Antibody Fv design against a naphthalene dioxygenase ferredoxin

The starting design was an antibody Fv that lay across a mostly looped face of its target, the ferredoxin component of naphthalene 1,2-dioxygenase/salicylate 5-hydroxylase systems from the PVC group. All structures and binding outcomes here were predicted by a computer model, not measured. Residues are numbered sequentially along each chain, not by an antibody scheme, and those without a heavy-chain or light-chain label belong to the target.

Target sequence: MPWIKAAKSQDVPVGTGKLVIVDDYLIALFNVDGVFYAIDDACPHQGAPLSDGRVEGCVAICPWHGAEFDVTTGKLLGGPGVRDVQAYAVKTKEDDVLIEVP

Starting Fv: VH: EVHLVESGGALVKPGGSLKLSCAASGFTFSDAWMSWVRQTPDKRLEWVATILAARGSKYYPDSVKGQFTISRDNAKNTLYLQMSSLKSEDTAMYYCSILNEDGETYWGQGTSVTVSS VL: DVLMTQTPLSLPVSLGDQASISCKSSQSPHKSYKKNYVEWYLQKPGQSPKLLVYKPPGDDSGVPDRFSGSGSGTDFTLKISRVEAEDLGTYYCFQVHNMVEAFGGGTKLEIK

Co-folded model of the target and the binder:
């Protein structure tokens, strides 16, 4: 499965998320204490952009109704998220952030 | 069937304290996003507190920050609102409101709080 | 905090009229999706507020077809094409964004 450059690390400050488009995938990329995690951007509830929400530890919080997702696994932890989201493998190479997509 | 019952509303004097309860059934309580919303006598709706399902992070508007505390007891399926230093502008009908894991919204029937001399 | 500005405050109608309720959010829309999310509540006399929910055809627990919501950016409208007696009450627009929740001031839909 290909590794695709999604962002520069400097474009995703610590404690923030960014919408990236990788191939045909809309992905929320989070920087958690210098480690990057990637999940689907669309919250299953109402399609809210998870990249526009808060991230607290390794938990992404949907900006519209506070569904909580584990950014490392994509698991729904609580709130009105309906179902899990897909998590994607992430690695850094120099200042490039790469995401593995199917 | 989802069922929410608020209780603990009373007539209190200014400066008093009150703890409201919301007893819940018919959904997975620990997975629910929960809020308190009040309706003042002029029929305005005001959000006053929210608690997240998993992390338990708590959020308040500036108007009640430091005055109100939301909490929940998952073993008792009960949501609480601790109110202190009550003022006449806190007079309202207090509703609990939830979003369950499927994204469905439910409100209770409310409990009345009156703050008067 | 988010400010929701709702107009009009009172909307007298005859049954069968069109009704239109406006709501403006102070919350900036998402740049890439150009999207804010606004919900509408109806409170009938003596009842708690009830979220107006669109359901698939055949499910009568949602809003009737005469209700339509629209909006772009920060401006949102709820329209009722033909007002019926069951539609009377007070309407509130509502938004949650990053754990900040806000209601509009309400619009009382009532008979002239």
């Amino acid at each position: 499965m290909p590794w695709i450059k999604a962002a520069k690390s400097q474009d995703v400050p610590v404690g923030t998320g960014k919408l990236v488009i990788v191939d045909d995938y809309l992905i929320a990329l989070f920087n958690v204490d210098g480690v990057f995690y990637a999940i689907d951007d669309a919250c299953p509830h109402q399609g809210a952009p998870l990249s526009d929400g808060r991230v607290e530890g390794c938990v992404a919080i949907c900006p519209w109704h506070g569904a909580e997702f584990d950014v490392t696994t994509g698991k729904l932890l609580g709130g009105p998220g309906v179902r899990d989201v897909q998590a994607y493998a992430v690695k850094t190479k120099e200042d490039d952030v790469l995401i593995e997509v199917p | 069937e989802v069922h929410l019952v608020e209780s603990g509303g009373a007539l209190v004097k200014p400066g008093g304290s009150l703890k409201l309860s919301c007893a819940a059934s018919g959904f997975t309580f620990s997975d629910a996003w929960m809020s308190w919303v009040r309706q003042t006598p002029d029929k305005r709706l005001e959000w006053v507190a929210t608690i997240l399902a998993a992390r338990g992070s708590k959020y308040y508007p500036d108007s009640v920050k430091g005055q109100f505390t939301i909490s929940r007891d998952n073993a008792k399926n009960t949501l609480y609102l601790q109110m202190s230093s009550l003022k006449s502008e806190d007079t309202a009908m207090y509703y609990c409101s939830i979003l369950n894991e499927d994204g469905e919204t439910y409100w209770g029937q409310g409990t009345s709080v009156t703050v008067s001399s | 905090d988010v400010l929701m500005t709702q107009t009009p405050l009172s909307l007298p109608v005859s049954l069968g009229d069109q009704a239109s309720i406006s709501c403006k959010s102070s919350q900036s829309p998402h740049k890439s999706y150009k999207k804010n999310y606004v919900e509408w509540y109806l409170q009938k006399p003596g009842q708690s507020p009830k979220l107006l929910v669109y359901k698939p055809p055949g499910d009568d627990s949602g809003v009737p077809d005469r209700f339509s919501g629209s909006g772009s950016g920060t401006d949102f409208t709820l329209k009722i094409s033909r007002v019926e007696a069951e539609d009377l009450g007070t309407y509130y627009c509502f938004q949650v964004h990053n754990m900040v929740e806000a209601f509009g001031g309400g619009t009382k839909l009532e008979i002239k």

CDR-H2 sat against the strand residues E56, V59, I61 and E68. CDR-H1 and CDR-H3 made backbone hydrogen bonds to G79 and V82. CDR-L1 reached from L19 and D41 to W64 and H65, while CDR-L3 covered D52 to R54 and the loop around P63. Each step was built on, and compared with, the current lead, initially this design.

Step 1 combined light-chain Y33→N in CDR-L1 with light-chain V96→A in CDR-L3, and predicted affinity was about the same. The tyrosine had rested against L19 and P49 and hydrogen-bonded to D41, whereas asparagine only grazed P49. Alanine gave up most of valine's contact with W64, which light-chain K35 also left. A new hydrogen bond from heavy-chain W33 to the H65 backbone may have offset these losses. The starting design remained the lead.

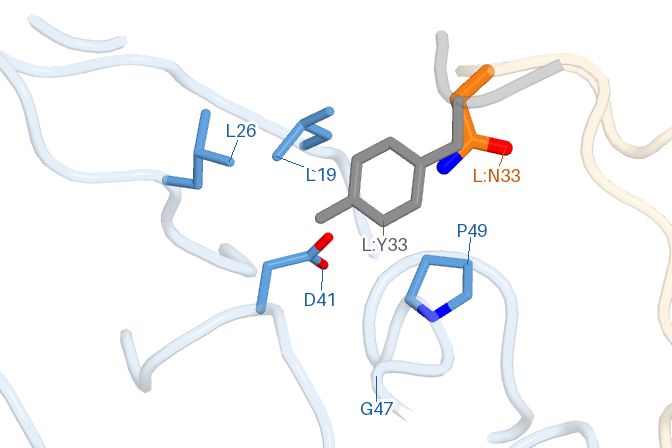
Light-chain Y33→N near L19, D41 and P49, with the old side chain in gray, the new one in orange and target residues in blue. The close-ups each come from a single predicted structure, whose polar contacts are dashed; some don't hold up in repeat predictions, and the text doesn't count them.

Step 2 paired heavy-chain D31→L in CDR-H1 with light-chain V96→A, and the modelled interface improved. Leucine kept the aspartate's backbone hydrogen bond to G79, alanine again only brushed P63 and W64, and heavy-chain W33 again bonded to the H65 backbone. A nonpolar side chain may suit the uncharged loop around G79 better than an acid, but neither swap was tested alone. Both were carried forward in the new lead.

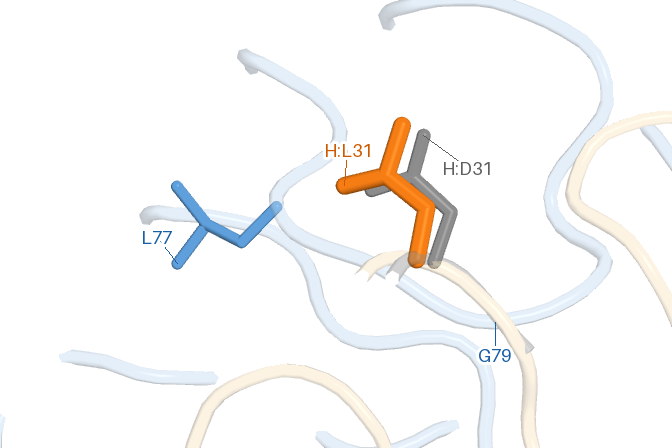
Heavy-chain D31→L beside L77 and G79.

In step 3, light-chain Y33→N by itself made the design no more or less likely to bind, by the model. Asparagine lay against P49 but lost the tyrosine's contacts with L19 and D41. Neighbouring light-chain S32 picked up L19 and a hydrogen bond to D52, so the loop seemed able to compensate for the missing ring. The swap was not kept.

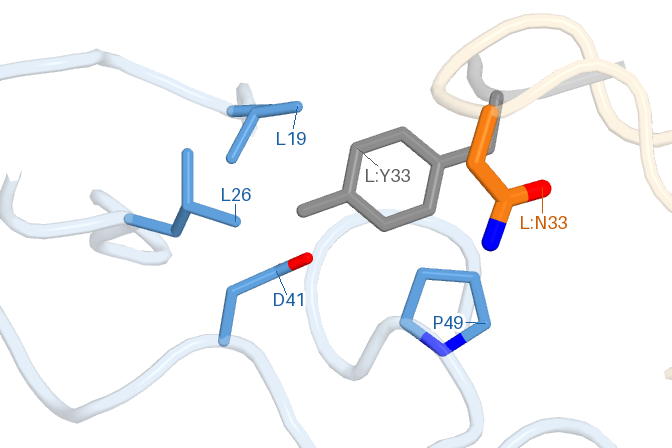
Light-chain Y33→N with L19, L26, D41 and P49.

Step 4, light-chain N98→F in CDR-L3, left predicted binding essentially level, and the lead stood. The asparagine had hydrogen-bonded to the backbones of D52 and R54. Phenylalanine cannot do that, but it leaned on D52 and P63 and retained the backbone-to-backbone bond with P63. Nonpolar contact apparently made up for the polar bonds.

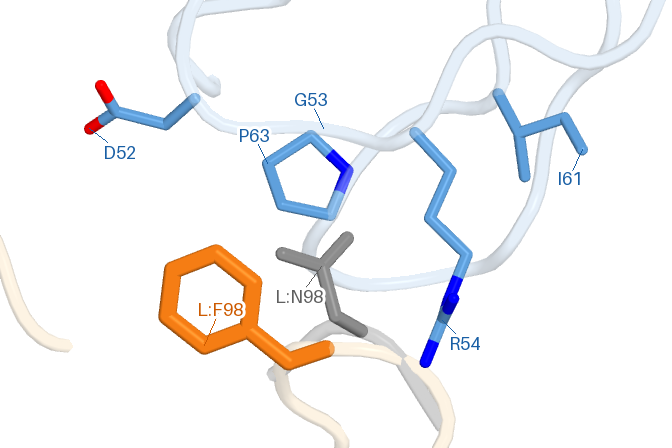
Light-chain N98→F among D52, G53, R54, I61 and P63.

Heavy-chain A54→L in CDR-H2, step 5, was predicted to impair binding and was dropped. Like alanine, leucine touched L77 and bonded to E68 through its backbone. Heavy-chain R55 lost its hydrogen bond to the E56 backbone, but that had also happened in steps 3 and 4 without penalty. The contacts thus offer no clear explanation, though the extra bulk may fit poorly beside E68 and L77.

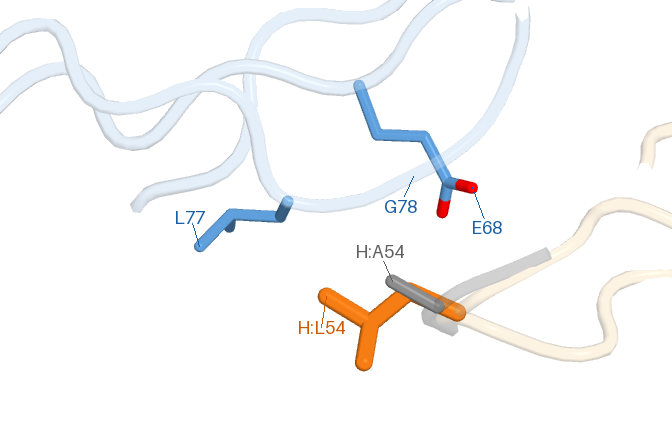
Heavy-chain A54→L next to E68, L77 and G78.

Step 6 made heavy-chain Y59→F in CDR-H2 and light-chain Y37→K in CDR-L1, with little change in predicted affinity. Without its hydroxyl, the heavy-chain ring lost its hydrogen bond to E56 and rested on R54. The lysine preserved a hydrogen bond to Q46 and contact with W64, but no longer covered H65. Neither tyrosine looked indispensable, although opposing effects could have cancelled. The lead was unchanged.

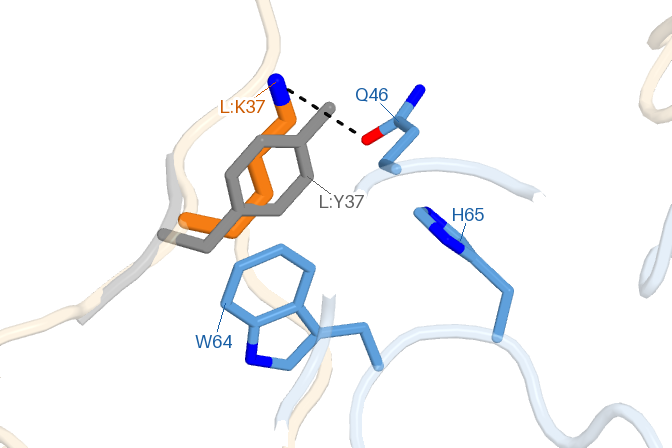
Light-chain Y37→K with Q46, W64 and H65.

With heavy-chain S57→E in CDR-H2, step 7, the modelled interface deteriorated. Serine had hydrogen-bonded to E56, and glutamate put a negative charge against that acid instead. E56 also lost its salt bridge with heavy-chain R55 and its hydrogen bond with heavy-chain Y59. Charge repulsion probably unsettled the whole polar cluster. The serine stayed.

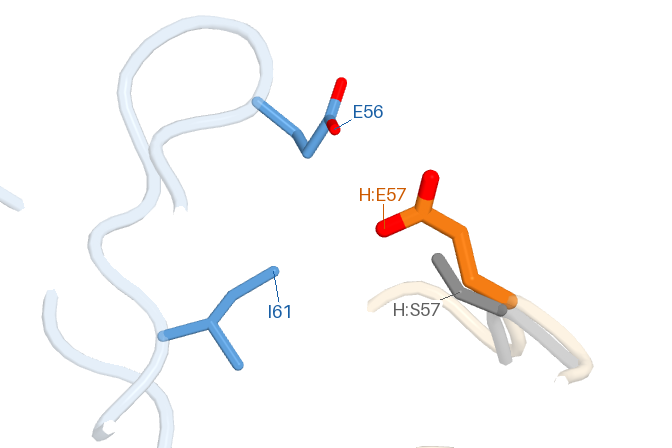
Heavy-chain S57→E near E56 and I61.

Step 8 joined heavy-chain N100→Q in CDR-H3 to light-chain N98→Y, and predicted affinity was much lower. The glutamine, like the asparagine before it, only skimmed G79 and P80. The tyrosine held on to P63 but lost D52, G53 and R54, while heavy-chain R55 slipped from the E56 backbone and the E68 side chain. Phenylalanine had been tolerated at the same light-chain position, so ring size alone seems an unlikely cause. The added hydroxyl or the heavy-chain swap could have been responsible, and both swaps were discarded.

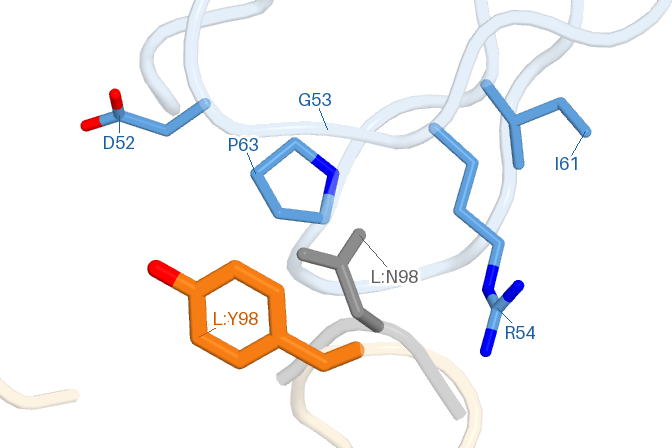
Light-chain N98→Y with D52, G53, R54, I61 and P63.

Step 9 was heavy-chain R55→T in CDR-H2, which made the design far more likely to bind, by the model. Arginine had stretched across E56, V59 and E68, forming a salt bridge with E56. Threonine gave that up, kept the V59 contact and the backbone bond to E68, and added a side-chain hydrogen bond to E68. Heavy-chain A54 also settled against E68, while heavy-chain W33 lost its packing against H65. A short hydroxyl side chain plausibly secures the loop to E68 at less cost than ordering a long, flexible arginine. This became the current lead.

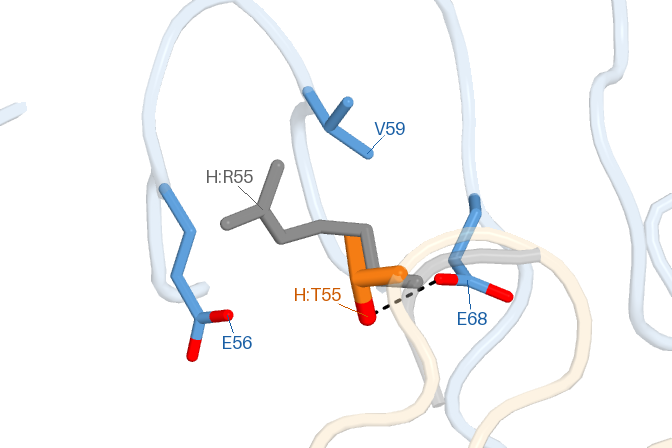
Heavy-chain R55→T beside E56, V59 and E68.

Heavy-chain A54→M and light-chain Y37→D, together in step 10, lowered predicted affinity and were not retained. Methionine kept L77 and the backbone bond to E68 but lost alanine's snug contact with that glutamate. Aspartate touched W64 without covering H65 as tyrosine had, and light-chain H30 left D52. The result echoed the earlier enlargement of heavy-chain A54, though the aspartate may have contributed too.

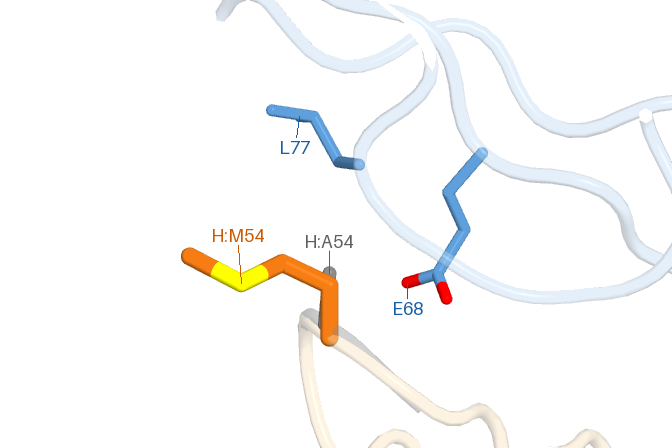
Heavy-chain A54→M with E68 and L77.

In step 11, light-chain Y37→F had no appreciable effect on predicted binding. In the current lead, the tyrosine lay against W64 and H65 and no longer hydrogen-bonded to Q46. Phenylalanine kept both ring contacts and also touched Q46, suggesting that the hydroxyl added little. The lead kept its tyrosine.

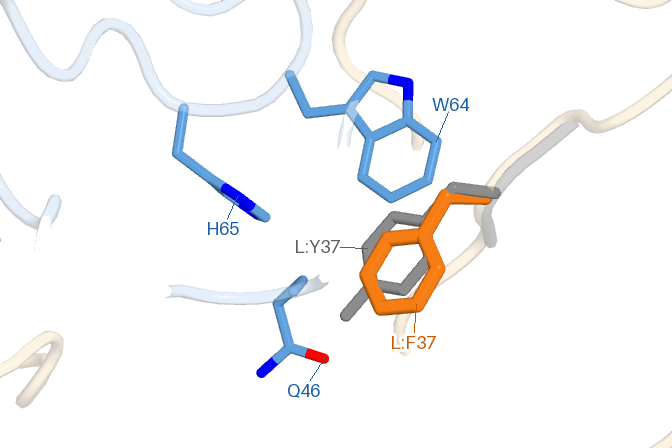
Light-chain Y37→F against Q46, W64 and H65.

Step 12 introduced heavy-chain E101→Y in CDR-H3 and light-chain Y33→W, and the modelled interface deteriorated sharply. The glutamate's backbone hydrogen bond to V82 vanished, and its replacement made only glancing contact with H45 and P80. The tryptophan traded a hydrogen bond to D41 for contact with L26 and P49. Heavy-chain L99 came away from H65 and P80, where heavy-chain W33 moved in. The two larger rings appear to have shifted the fit, but their effects could not be separated. Neither was kept.

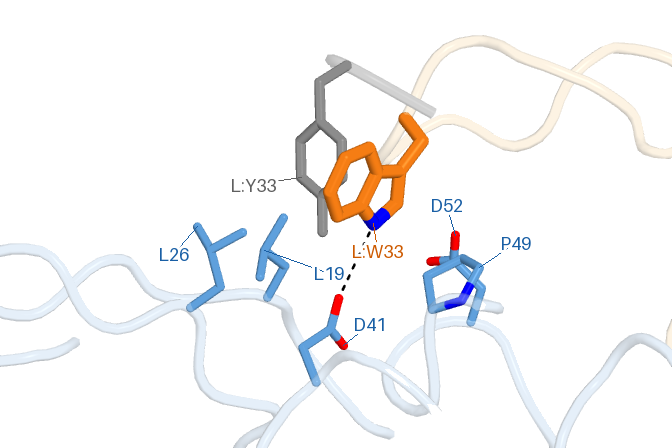
Light-chain Y33→W near L19, L26, D41, P49 and D52, with the old binder laid onto the new pose.

For step 13, light-chain S32→P in CDR-L1 and light-chain N98→Q, predicted affinity held roughly steady. Serine had scarcely reached L19, and proline made no consistent contact. Glutamine preserved the bonds to the D52 and P63 backbones but not to R54. Light-chain K34 replaced light-chain H30 against D52, and light-chain Y33 released D41. This edge again seemed able to rearrange at little cost, and the lead stood.

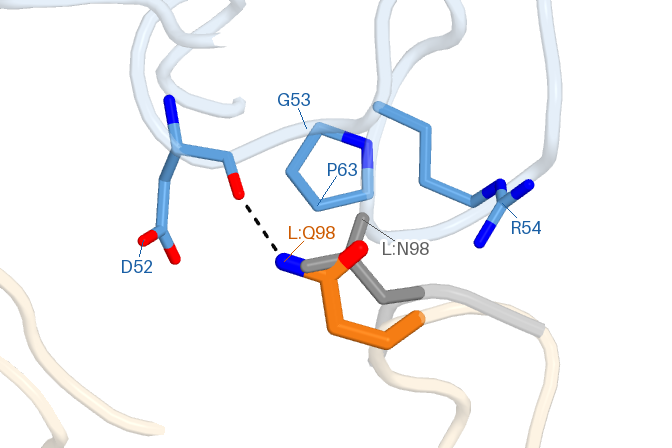
Light-chain N98→Q among D52, G53, R54 and P63.

Step 14 coupled heavy-chain L52→V in CDR-H2 with light-chain Y37→F and was predicted to impair binding severely. Leucine had spanned I61 and E68, but the shorter valine reached only E68. The phenylalanine sat as in step 11, where it had been neutral on the same lead. That points to the valine, probably through lost hydrophobic contact with I61. The pair was set aside.

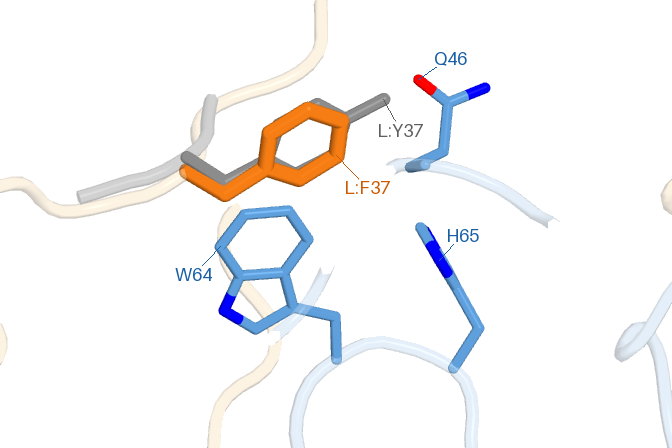
Light-chain Y37→F with Q46, W64 and H65.

After heavy-chain L52→I and heavy-chain D102→E in step 15, the design was much less likely to bind, by the model. Isoleucine still met I61 and E68, and the CDR-H3 acid stayed on the fringe of V82, so the contacts do not account for the drop. Isoleucine and valine both branch next to the backbone, which might suit this site poorly, but the glutamate cannot be ruled out. The lead did not change.

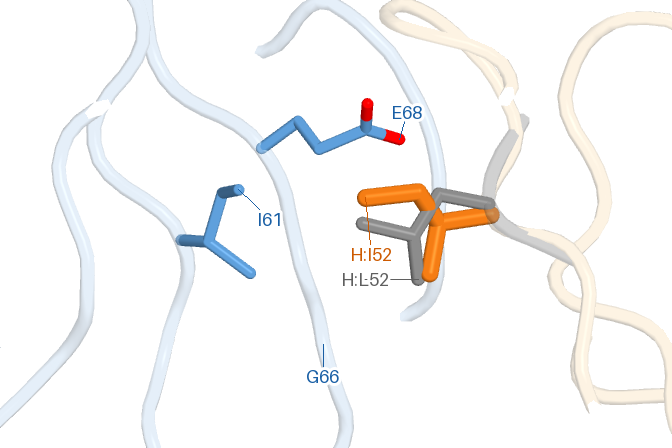
Heavy-chain L52→I beside I61, G66 and E68.

Step 16 brought heavy-chain L31→I together with heavy-chain N100→A, and predicted affinity fell steeply. Isoleucine kept the backbone bond to G79, and alanine remained marginal to G79 and P80. Nearby, however, heavy-chain E101 lost its backbone bond to V82, and heavy-chain G103 gained one to H45. The asparagine may help shape CDR-H3 despite touching so little, though it was never changed alone. Neither swap was adopted.

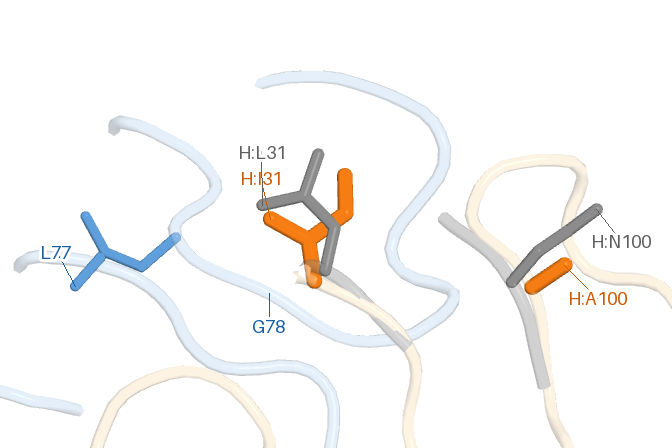
Heavy-chain L31→I and N100→A, with target residues L77 and G78.

The best design overall was the step 9 lead, carrying heavy-chain D31→L, heavy-chain R55→T and light-chain V96→A. Its interface was modelled with confidence, and its predicted affinity was far higher than the starting design's.

Final Fv: VH: EVHLVESGGALVKPGGSLKLSCAASGFTFSLAWMSWVRQTPDKRLEWVATILAATGSKYYPDSVKGQFTISRDNAKNTLYLQMSSLKSEDTAMYYCSILNEDGETYWGQGTSVTVSS VL: DVLMTQTPLSLPVSLGDQASISCKSSQSPHKSYKKNYVEWYLQKPGQSPKLLVYKPPGDDSGVPDRFSGSGSGTDFTLKISRVEAEDLGTYYCFQAHNMVEAFGGGTKLEIK

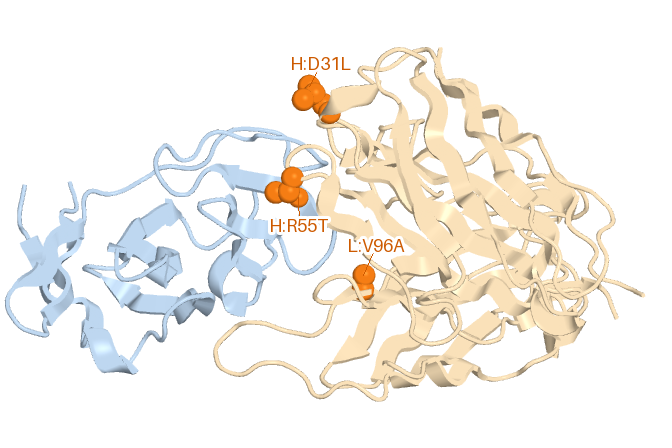
The final complex, with the target in pale blue, the Fv in pale orange and side chains that differ from the start as orange spheres.

Taken together, the predictions favored a compact CDR-H2 fitted around E68: leucine at heavy-chain 52 to reach I61, a small alanine at heavy-chain 54 beside L77, threonine at heavy-chain 55 to hydrogen-bond with E68, and an uncharged donor at heavy-chain 57 facing E56. They also favored keeping the backbone bonds to G79, V82 and P63, and supported heavy-chain L31 and light-chain A96 as a pair. The light chain was more forgiving, accepting either tyrosine or phenylalanine at position 37 over W64 and H65, asparagine at 33 and phenylalanine at 98. The model disfavored an acid next to E56, bulk at heavy-chain 54 and, most likely, branching next to the backbone at heavy-chain 52. Changes to heavy-chain 100 to 102 also call for caution, since every design that altered them had much lower predicted affinity, though always alongside another swap.